The target was a DUF2283 domain-containing protein from Leptospira.

Target sequence: MKITHYPETDSIYIDLANRPSAETREVNTDLNIDLDAEGKLVGIDIHGNASQYVDLSSFHIETLET

Starting binder: SFRKWYNYLKYMLKILKKQVAARPSVSPEVQSLLAEAEQLLQAAEQEAAANPGDDEAAKRILREAKKDLKAVDFMLEQQ

The two are predicted to dock like this:
């Protein structure tokens, strides 16, 4: 998983799969999703105001034990 | 909005052009996709200007440009 921050436009892209995107769908005015040719999620972008949704100065990944 | 999305993709194009320029060579497909994405961004801006207040056609063009830009990003990651 790769997260790219575009500070000039206050945008982020989350690359979930490192596979080519075939289609983009608009979820809302700030949020698009990218799908591969089979309709599987490969990416998410938050464009134009990502700092309202995400605090990039503090970042945690927590895997809960099974 | 069209303007926020256009500016985001315009910046992405700028970054990818810089990455390509920093490499000794890239495939002809990468070069073709970047050129197409730039043309699509110009076409999307023209479409939005021609239809103020209805930006859906222009946004469809932006989706195609984004697809090309993400394809370039993916191919550069493979090198």
């Amino acid at each position: 998983m790769k997260i790219t921050h575009y500070p000039e436009t206050d945008s982020i892209y989350i690359d979930l799969a490192n596979r080519p995107s075939a289609e983009t769908r608009e979820v809302n005015t700030d949020l698009n999703i990218d799908l591969d040719a089979e309709g599987k999620l490969v990416g998410i972008d938050i464009h134009g105001n990502a700092s309202q949704y995400v605090d990039l100065s503090s970042f945690h990944i927590e895997t809960l034990e099974t | 909005s069209f303007r926020k999305w256009y500016n985001y993709l315009k910046y992405m194009l700028k970054i990818l052009k810089k990455q390509v320029a920093a490499r000794p060579s890239v495939s002809p497909e990468v070069q073709s996709l970047l050129a197409e994405a730039e043309q699509l961004l110009q076409a999307a801006e023209q479409e939005a200007a021609a239809n103020p207040g209805d930006d859906e056609a222009a946004k469809r063009i932006l989706r195609e440009a984004k697809k090309d830009l993400k394809a370039v990003d993916f191919m550069l990651e493979q090198q």

All structures and binding outcomes described here came from computation, and none was measured.

The first candidate carried E77->A, in helix 3, where the glutamate had formed a salt bridge with target K2. Once alanine was in the sequence, predicted affinity was essentially unchanged, so the starting binder remained the incumbent, the design to beat. The alanine could not be placed reliably, but the salt bridge appeared dispensable.

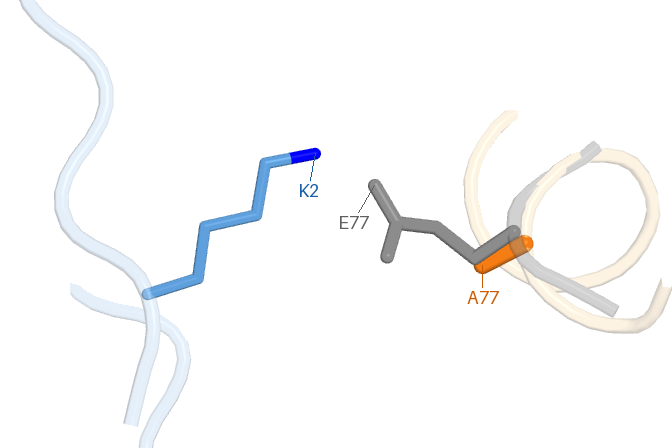
E77->A beside target K2, with the old side chain gray, the new one orange and the target's residues blue. The close-ups each come from a single predicted structure, whose polar contacts are dashed; the text goes by what most predictions agree on, which may be fewer bonds.

K4->E reversed a charge in helix 1, where the lysine had paired with target D30 and touched G48. Following this mutation, the modelled complex was about equally stable, and the incumbent stayed. The glutamate sat near the like-charged D30, a cost perhaps offset by a new hydrogen bond from binder Y8 to target D45.

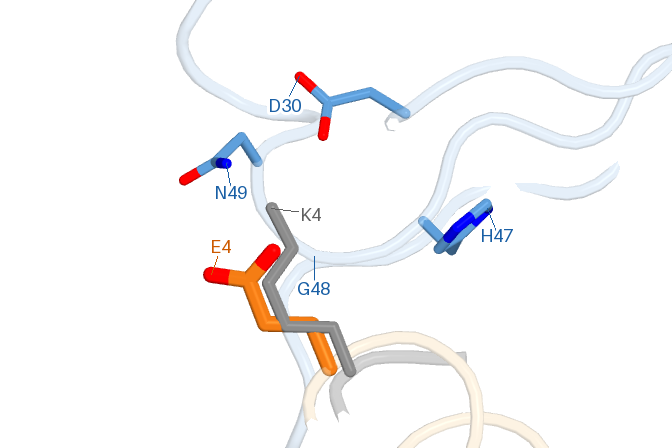
K4->E with target D30, H47, G48 and N49.

Y11->P + E77->A combined the earlier alanine with replacement of a helix 1 tyrosine that had rested against target Y6, E8 and T9. In silico, affinity declined relative to the incumbent. No trustworthy pose emerged, but since E77->A alone had been neutral, the likely cause was proline, which interrupts a helix's backbone hydrogen bonding.

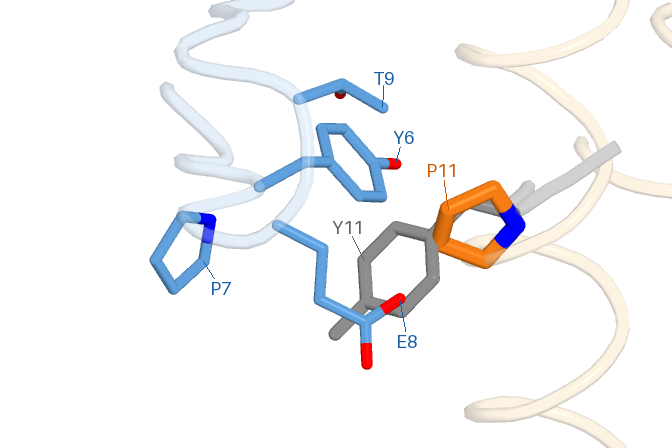
Y11->P with target Y6, P7, E8 and T9.

F74->Y added a hydroxyl to a helix 3 ring that had lain against target loop residues N18 and P20. With tyrosine in place, expected affinity stayed about the same, and the mutation was dropped. Its geometry was uncertain, and the hydroxyl seemed to offer nothing.

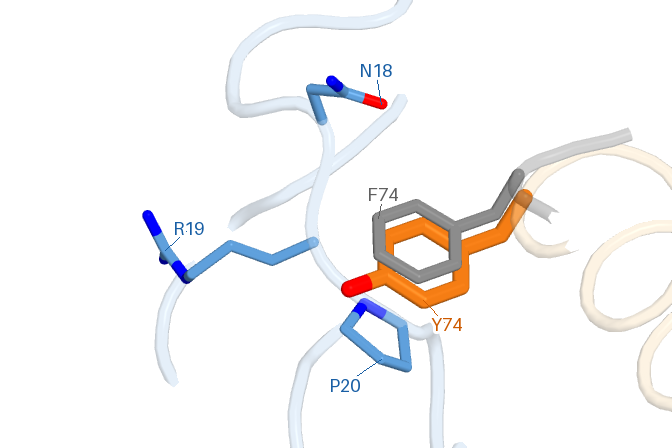
F74->Y with target N18, R19 and P20.

Y8->D replaced a helix 1 ring nestled among target Y6, S11, D45 and H47. Following the mutation, the complex was predicted to be less stable. The new contacts were unresolved, but aspartate probably gave up the ring's packing while bringing negative charge toward D45.

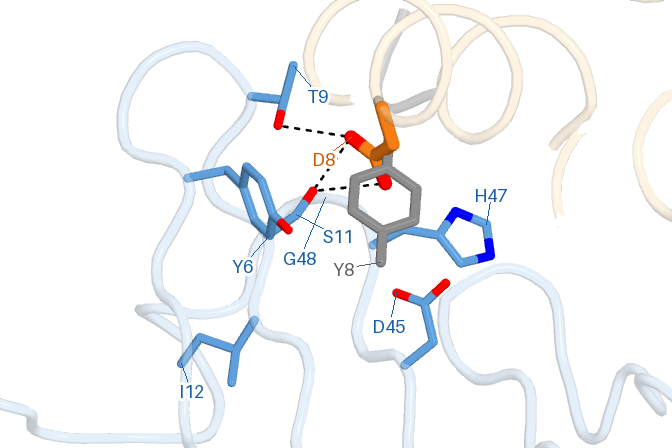
Y8->D amid target Y6, S11, D45 and H47.

F74->L exchanged the ring beside target N18 and P20 for a branched aliphatic side chain. Computed affinity was on par with the incumbent, which was retained. Although leucine's placement was unclear, the position apparently did not require an aromatic residue.

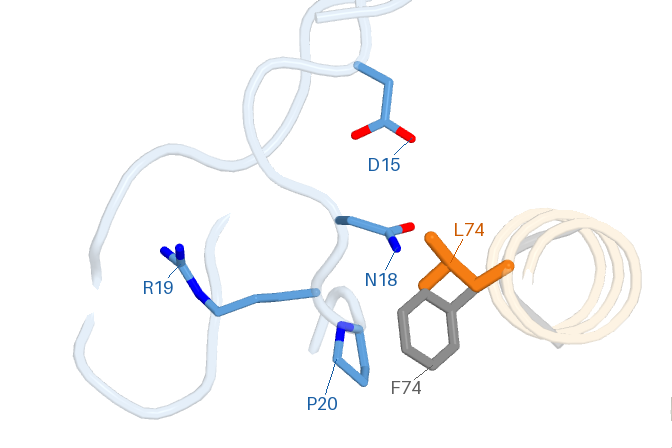
F74->L with target D15, N18, R19 and P20.

D73->Y + E77->D altered helix 3, where the aspartate had sat near the like-charged target D15 and the glutamate had paired with target K2. Once both were in the sequence, predicted affinity was lower. Without a dependable structure, contacts could not explain the loss, and neither mutation could be singled out.

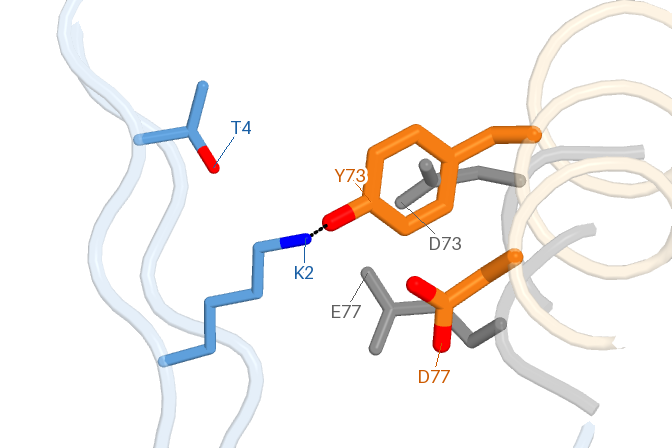
D73->Y + E77->D with target K2 and T4.

Y11->E put a carboxylate in place of the ring that had touched target Y6, E8 and T9. Following this mutation, the modelled complex was far more stable, and the candidate became the incumbent. Binder E11 lay against target Y6, P7 and E8, and hydrogen-bonded to the backbone of E8 and T9 and to the T9 side chain. Binder I15 also gained contact with target Y6. A carboxylate is a good acceptor for a loop's backbone amides and hydroxyls, and these bonds probably outweighed repulsion from E8.

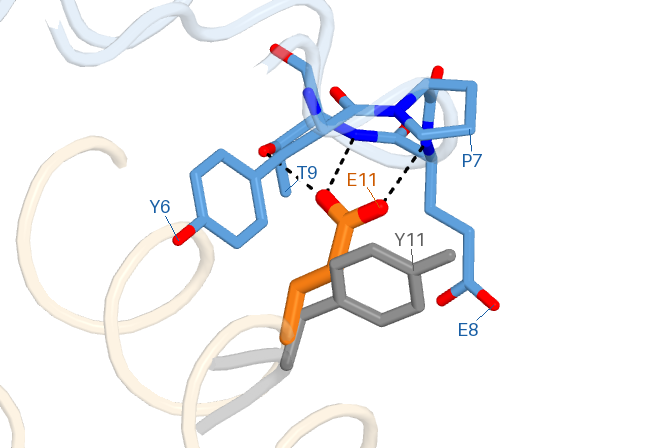
Y11->E with target Y6, P7, E8 and T9.

K66->R changed the helix 3 lysine that had bridged target D34 and D45. In silico, affinity fell below the incumbent's. Arginine kept the salt bridges and added a hydrogen bond to target T24, so the contacts did not account for the decline. Its bulkier head may have fitted less comfortably.

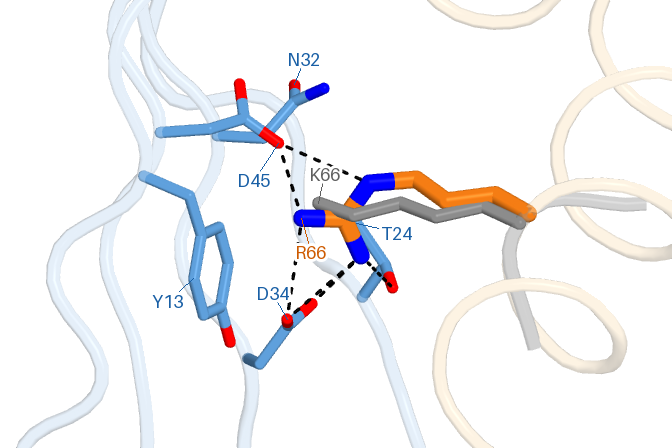
K66->R with target T24, D34 and D45.

K66->H + K70->Y replaced the same bridging lysine and another, one turn along, that had leaned on target Y13. With both in the sequence, expected affinity was far lower. Binder Y70 still met Y13, but H66 only grazed target T24, D34 and D45. Histidine is shorter and mostly neutral, so lost salt bridges were a plausible cause, although the tyrosine may have contributed.

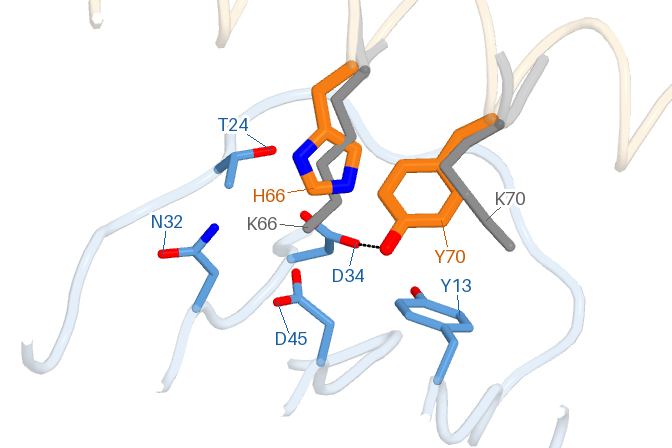
K66->H + K70->Y with target Y13, T24, D34 and D45.

E11->L + I15->V changed the glutamate bonded to the target's E8 and T9 and the helix 1 isoleucine touching target Y6. Following these mutations, the complex was predicted to be far less stable. No reliable pose was obtained. Leucine's side chain cannot hydrogen-bond and valine has less reach than isoleucine, so either or both could have mattered.

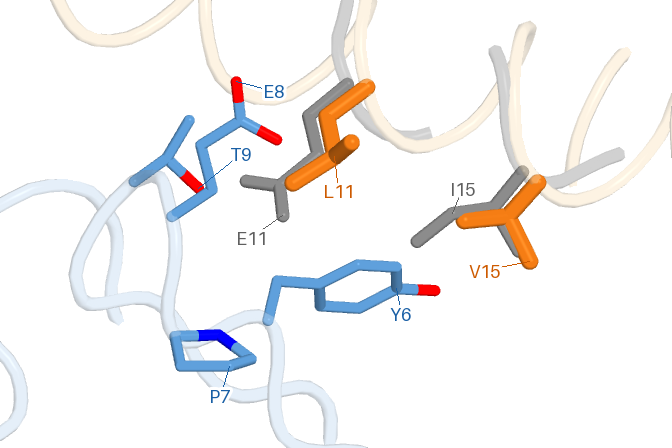
E11->L + I15->V with target Y6, P7, E8 and T9.

W5->F + K70->R involved both interface helices: the tryptophan had contacted target T24, N32 and H47, and the lysine target Y13. Computed affinity improved greatly over the incumbent, and both mutations were carried forward. Binder F5 retained only the H47 contact, while R70 stayed against Y13 and added a salt bridge to target D15. That pairing offered an attractive explanation, but the smaller ring's contribution was not tested separately.

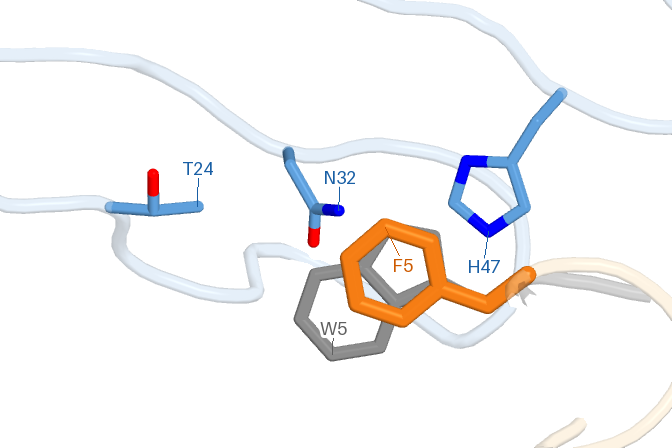
W5->F with target T24, N32 and H47.

Y8->F removed the hydroxyl from the ring among target Y6, S11, D45 and H47. Once phenylalanine was present, predicted affinity was about the same, and tyrosine was kept. The ring held the same neighbours, though binder K4 lost its salt bridge to target D30. Packing seemed to matter more here than the hydroxyl.

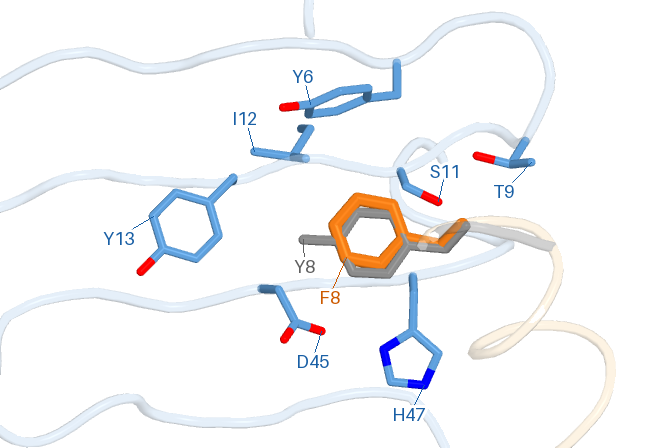
Y8->F amid target Y6, S11, D45 and H47.

E11->Y restored the original residue where glutamate had hydrogen-bonded to target E8 and T9. Following the reversion, the modelled complex was less stable. Tyrosine touched target Y6, E8 and T9 without those bonds, again suggesting their importance. The binder also lost its K4 and K14 salt bridges, to target D30 and E8 respectively, and its I15 contact with target Y6.

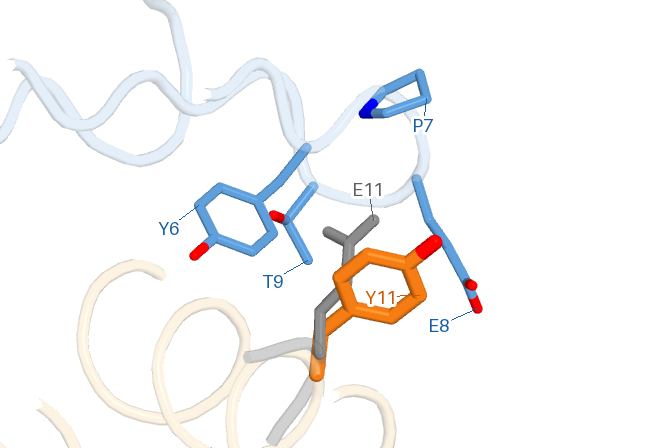
E11->Y with target Y6, P7, E8 and T9.

N7->R lengthened a helix 1 side chain that had only brushed target T9. In silico, affinity was level with the incumbent, which stayed. Arginine made equally little contact, suggesting a peripheral position.

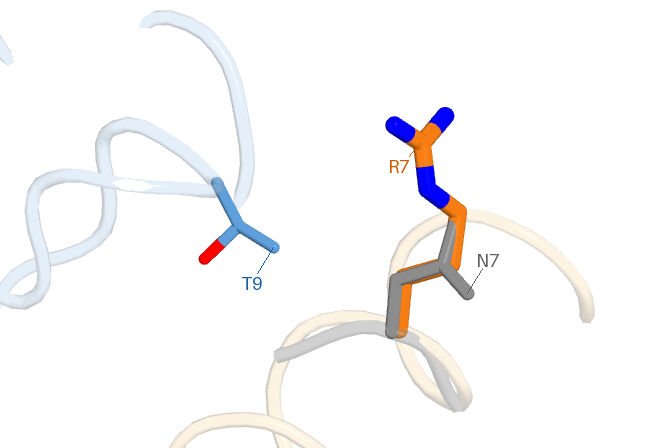
N7->R beside target T9.

S1->A + K67->E changed the N-terminal serine, whose backbone had hydrogen-bonded to that of target T29, and a helix 3 lysine that had scarcely reached target S21 and A22. With both in place, expected affinity was essentially unchanged, and neither was kept. Binder E67 hydrogen-bonded to target S21 and T24 and lay against E23, but approached the like-charged D34, while the alanine lost the T29 bond. Gains and losses may have cancelled.

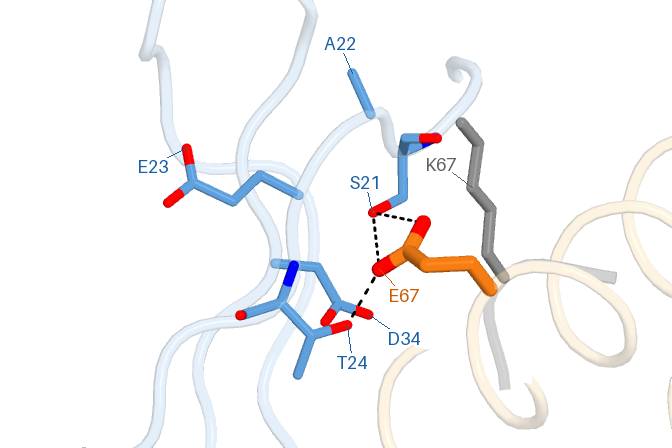
K67->E with target S21, E23, T24 and D34.

K67->V + Q78->N replaced that loosely engaged lysine and a glutamine at the end of helix 3 that had skimmed target N18. Following these mutations, the complex was predicted to be more stable, and this candidate became the incumbent. Binder V67 settled against target A22 and E23, and binder N78 hydrogen-bonded to N18. Elsewhere, binder K66 gained contact with target Y13, and binder S1 lost its backbone-to-backbone bond with target T29. The shorter side chains may have fitted more snugly, though their effects could not be separated.

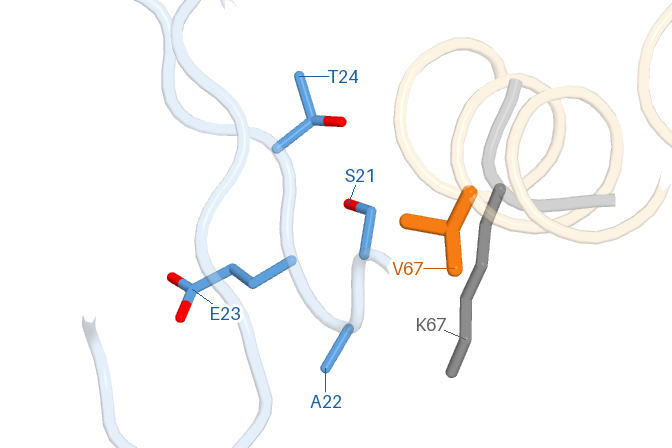
K67->V with target S21, A22, E23 and T24.

Y8->F + F74->Y modified the ring among target Y6, S11, D45 and H47 and the ring against target N18, R19 and P20. Computed affinity was on par with the incumbent, which was retained. Both rings kept their partners, and added contacts elsewhere, including binder F5 with target N32, brought no evident benefit. Neither hydroxyl appeared important.

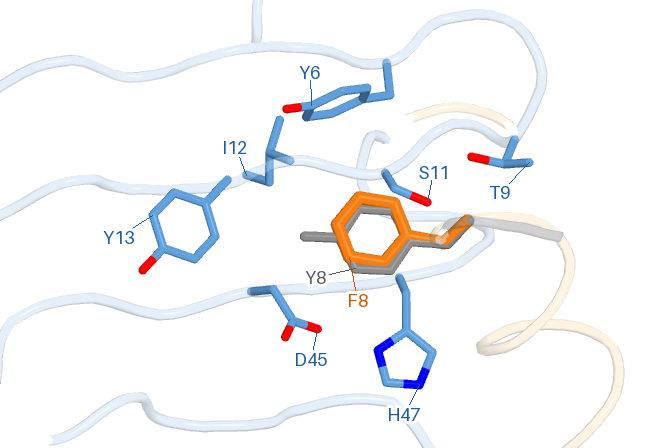
Y8->F with target Y6, S11, D45 and H47.

F5->L + Y8->W changed neighbouring helix 1 rings that had both touched target H47, the tyrosine also meeting Y6, S11 and D45. Once both mutations were in the sequence, predicted affinity was about the same, and the incumbent stood. Leucine kept the H47 contact, and tryptophan additionally reached target Y13, which binder K66 no longer touched. One contact may simply have replaced another.

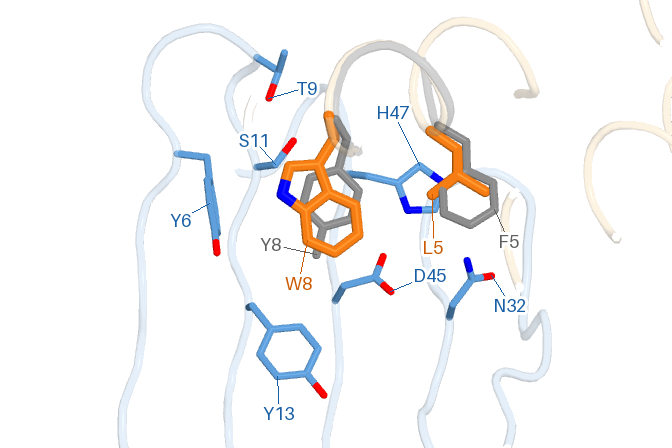
F5->L + Y8->W with target Y6, Y13, D45 and H47.

The best design overall carried W5->F + Y11->E + K67->V + K70->R + Q78->N. It was predicted to bind far better than the starting binder, with a confidently modelled interface.

Final binder: SFRKFYNYLKEMLKILKKQVAARPSVSPEVQSLLAEAEQLLQAAEQEAAANPGDDEAAKRILREAKVDLRAVDFMLENQ

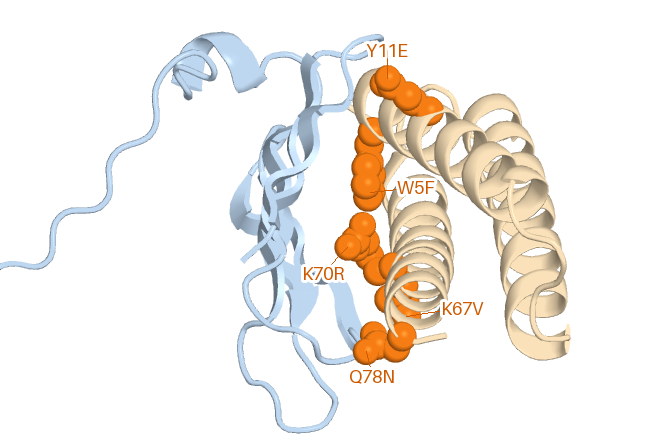
The final complex, with the target pale blue, the binder pale orange and side chains differing from the start as orange spheres.

On binder helix 1, the predictions favored glutamate at position 11, hydrogen-bonded to the target's E8 and T9 loop, and an aromatic ring at position 8 against target Y6, S11, D45 and H47. On helix 3, they favored lysine at 66, between target D34 and D45. Arginine at 70, reaching target D15, was favored together with phenylalanine at 5, as was valine at 67 together with asparagine at 78. Position 74 accepted phenylalanine, tyrosine or leucine, and single changes at 4, 7 and 77 mattered little. The predictions argued against aspartate at 8, arginine at 66 and giving up glutamate at 11, and against the combinations that brought in proline at 11, histidine at 66 or tyrosine at 73.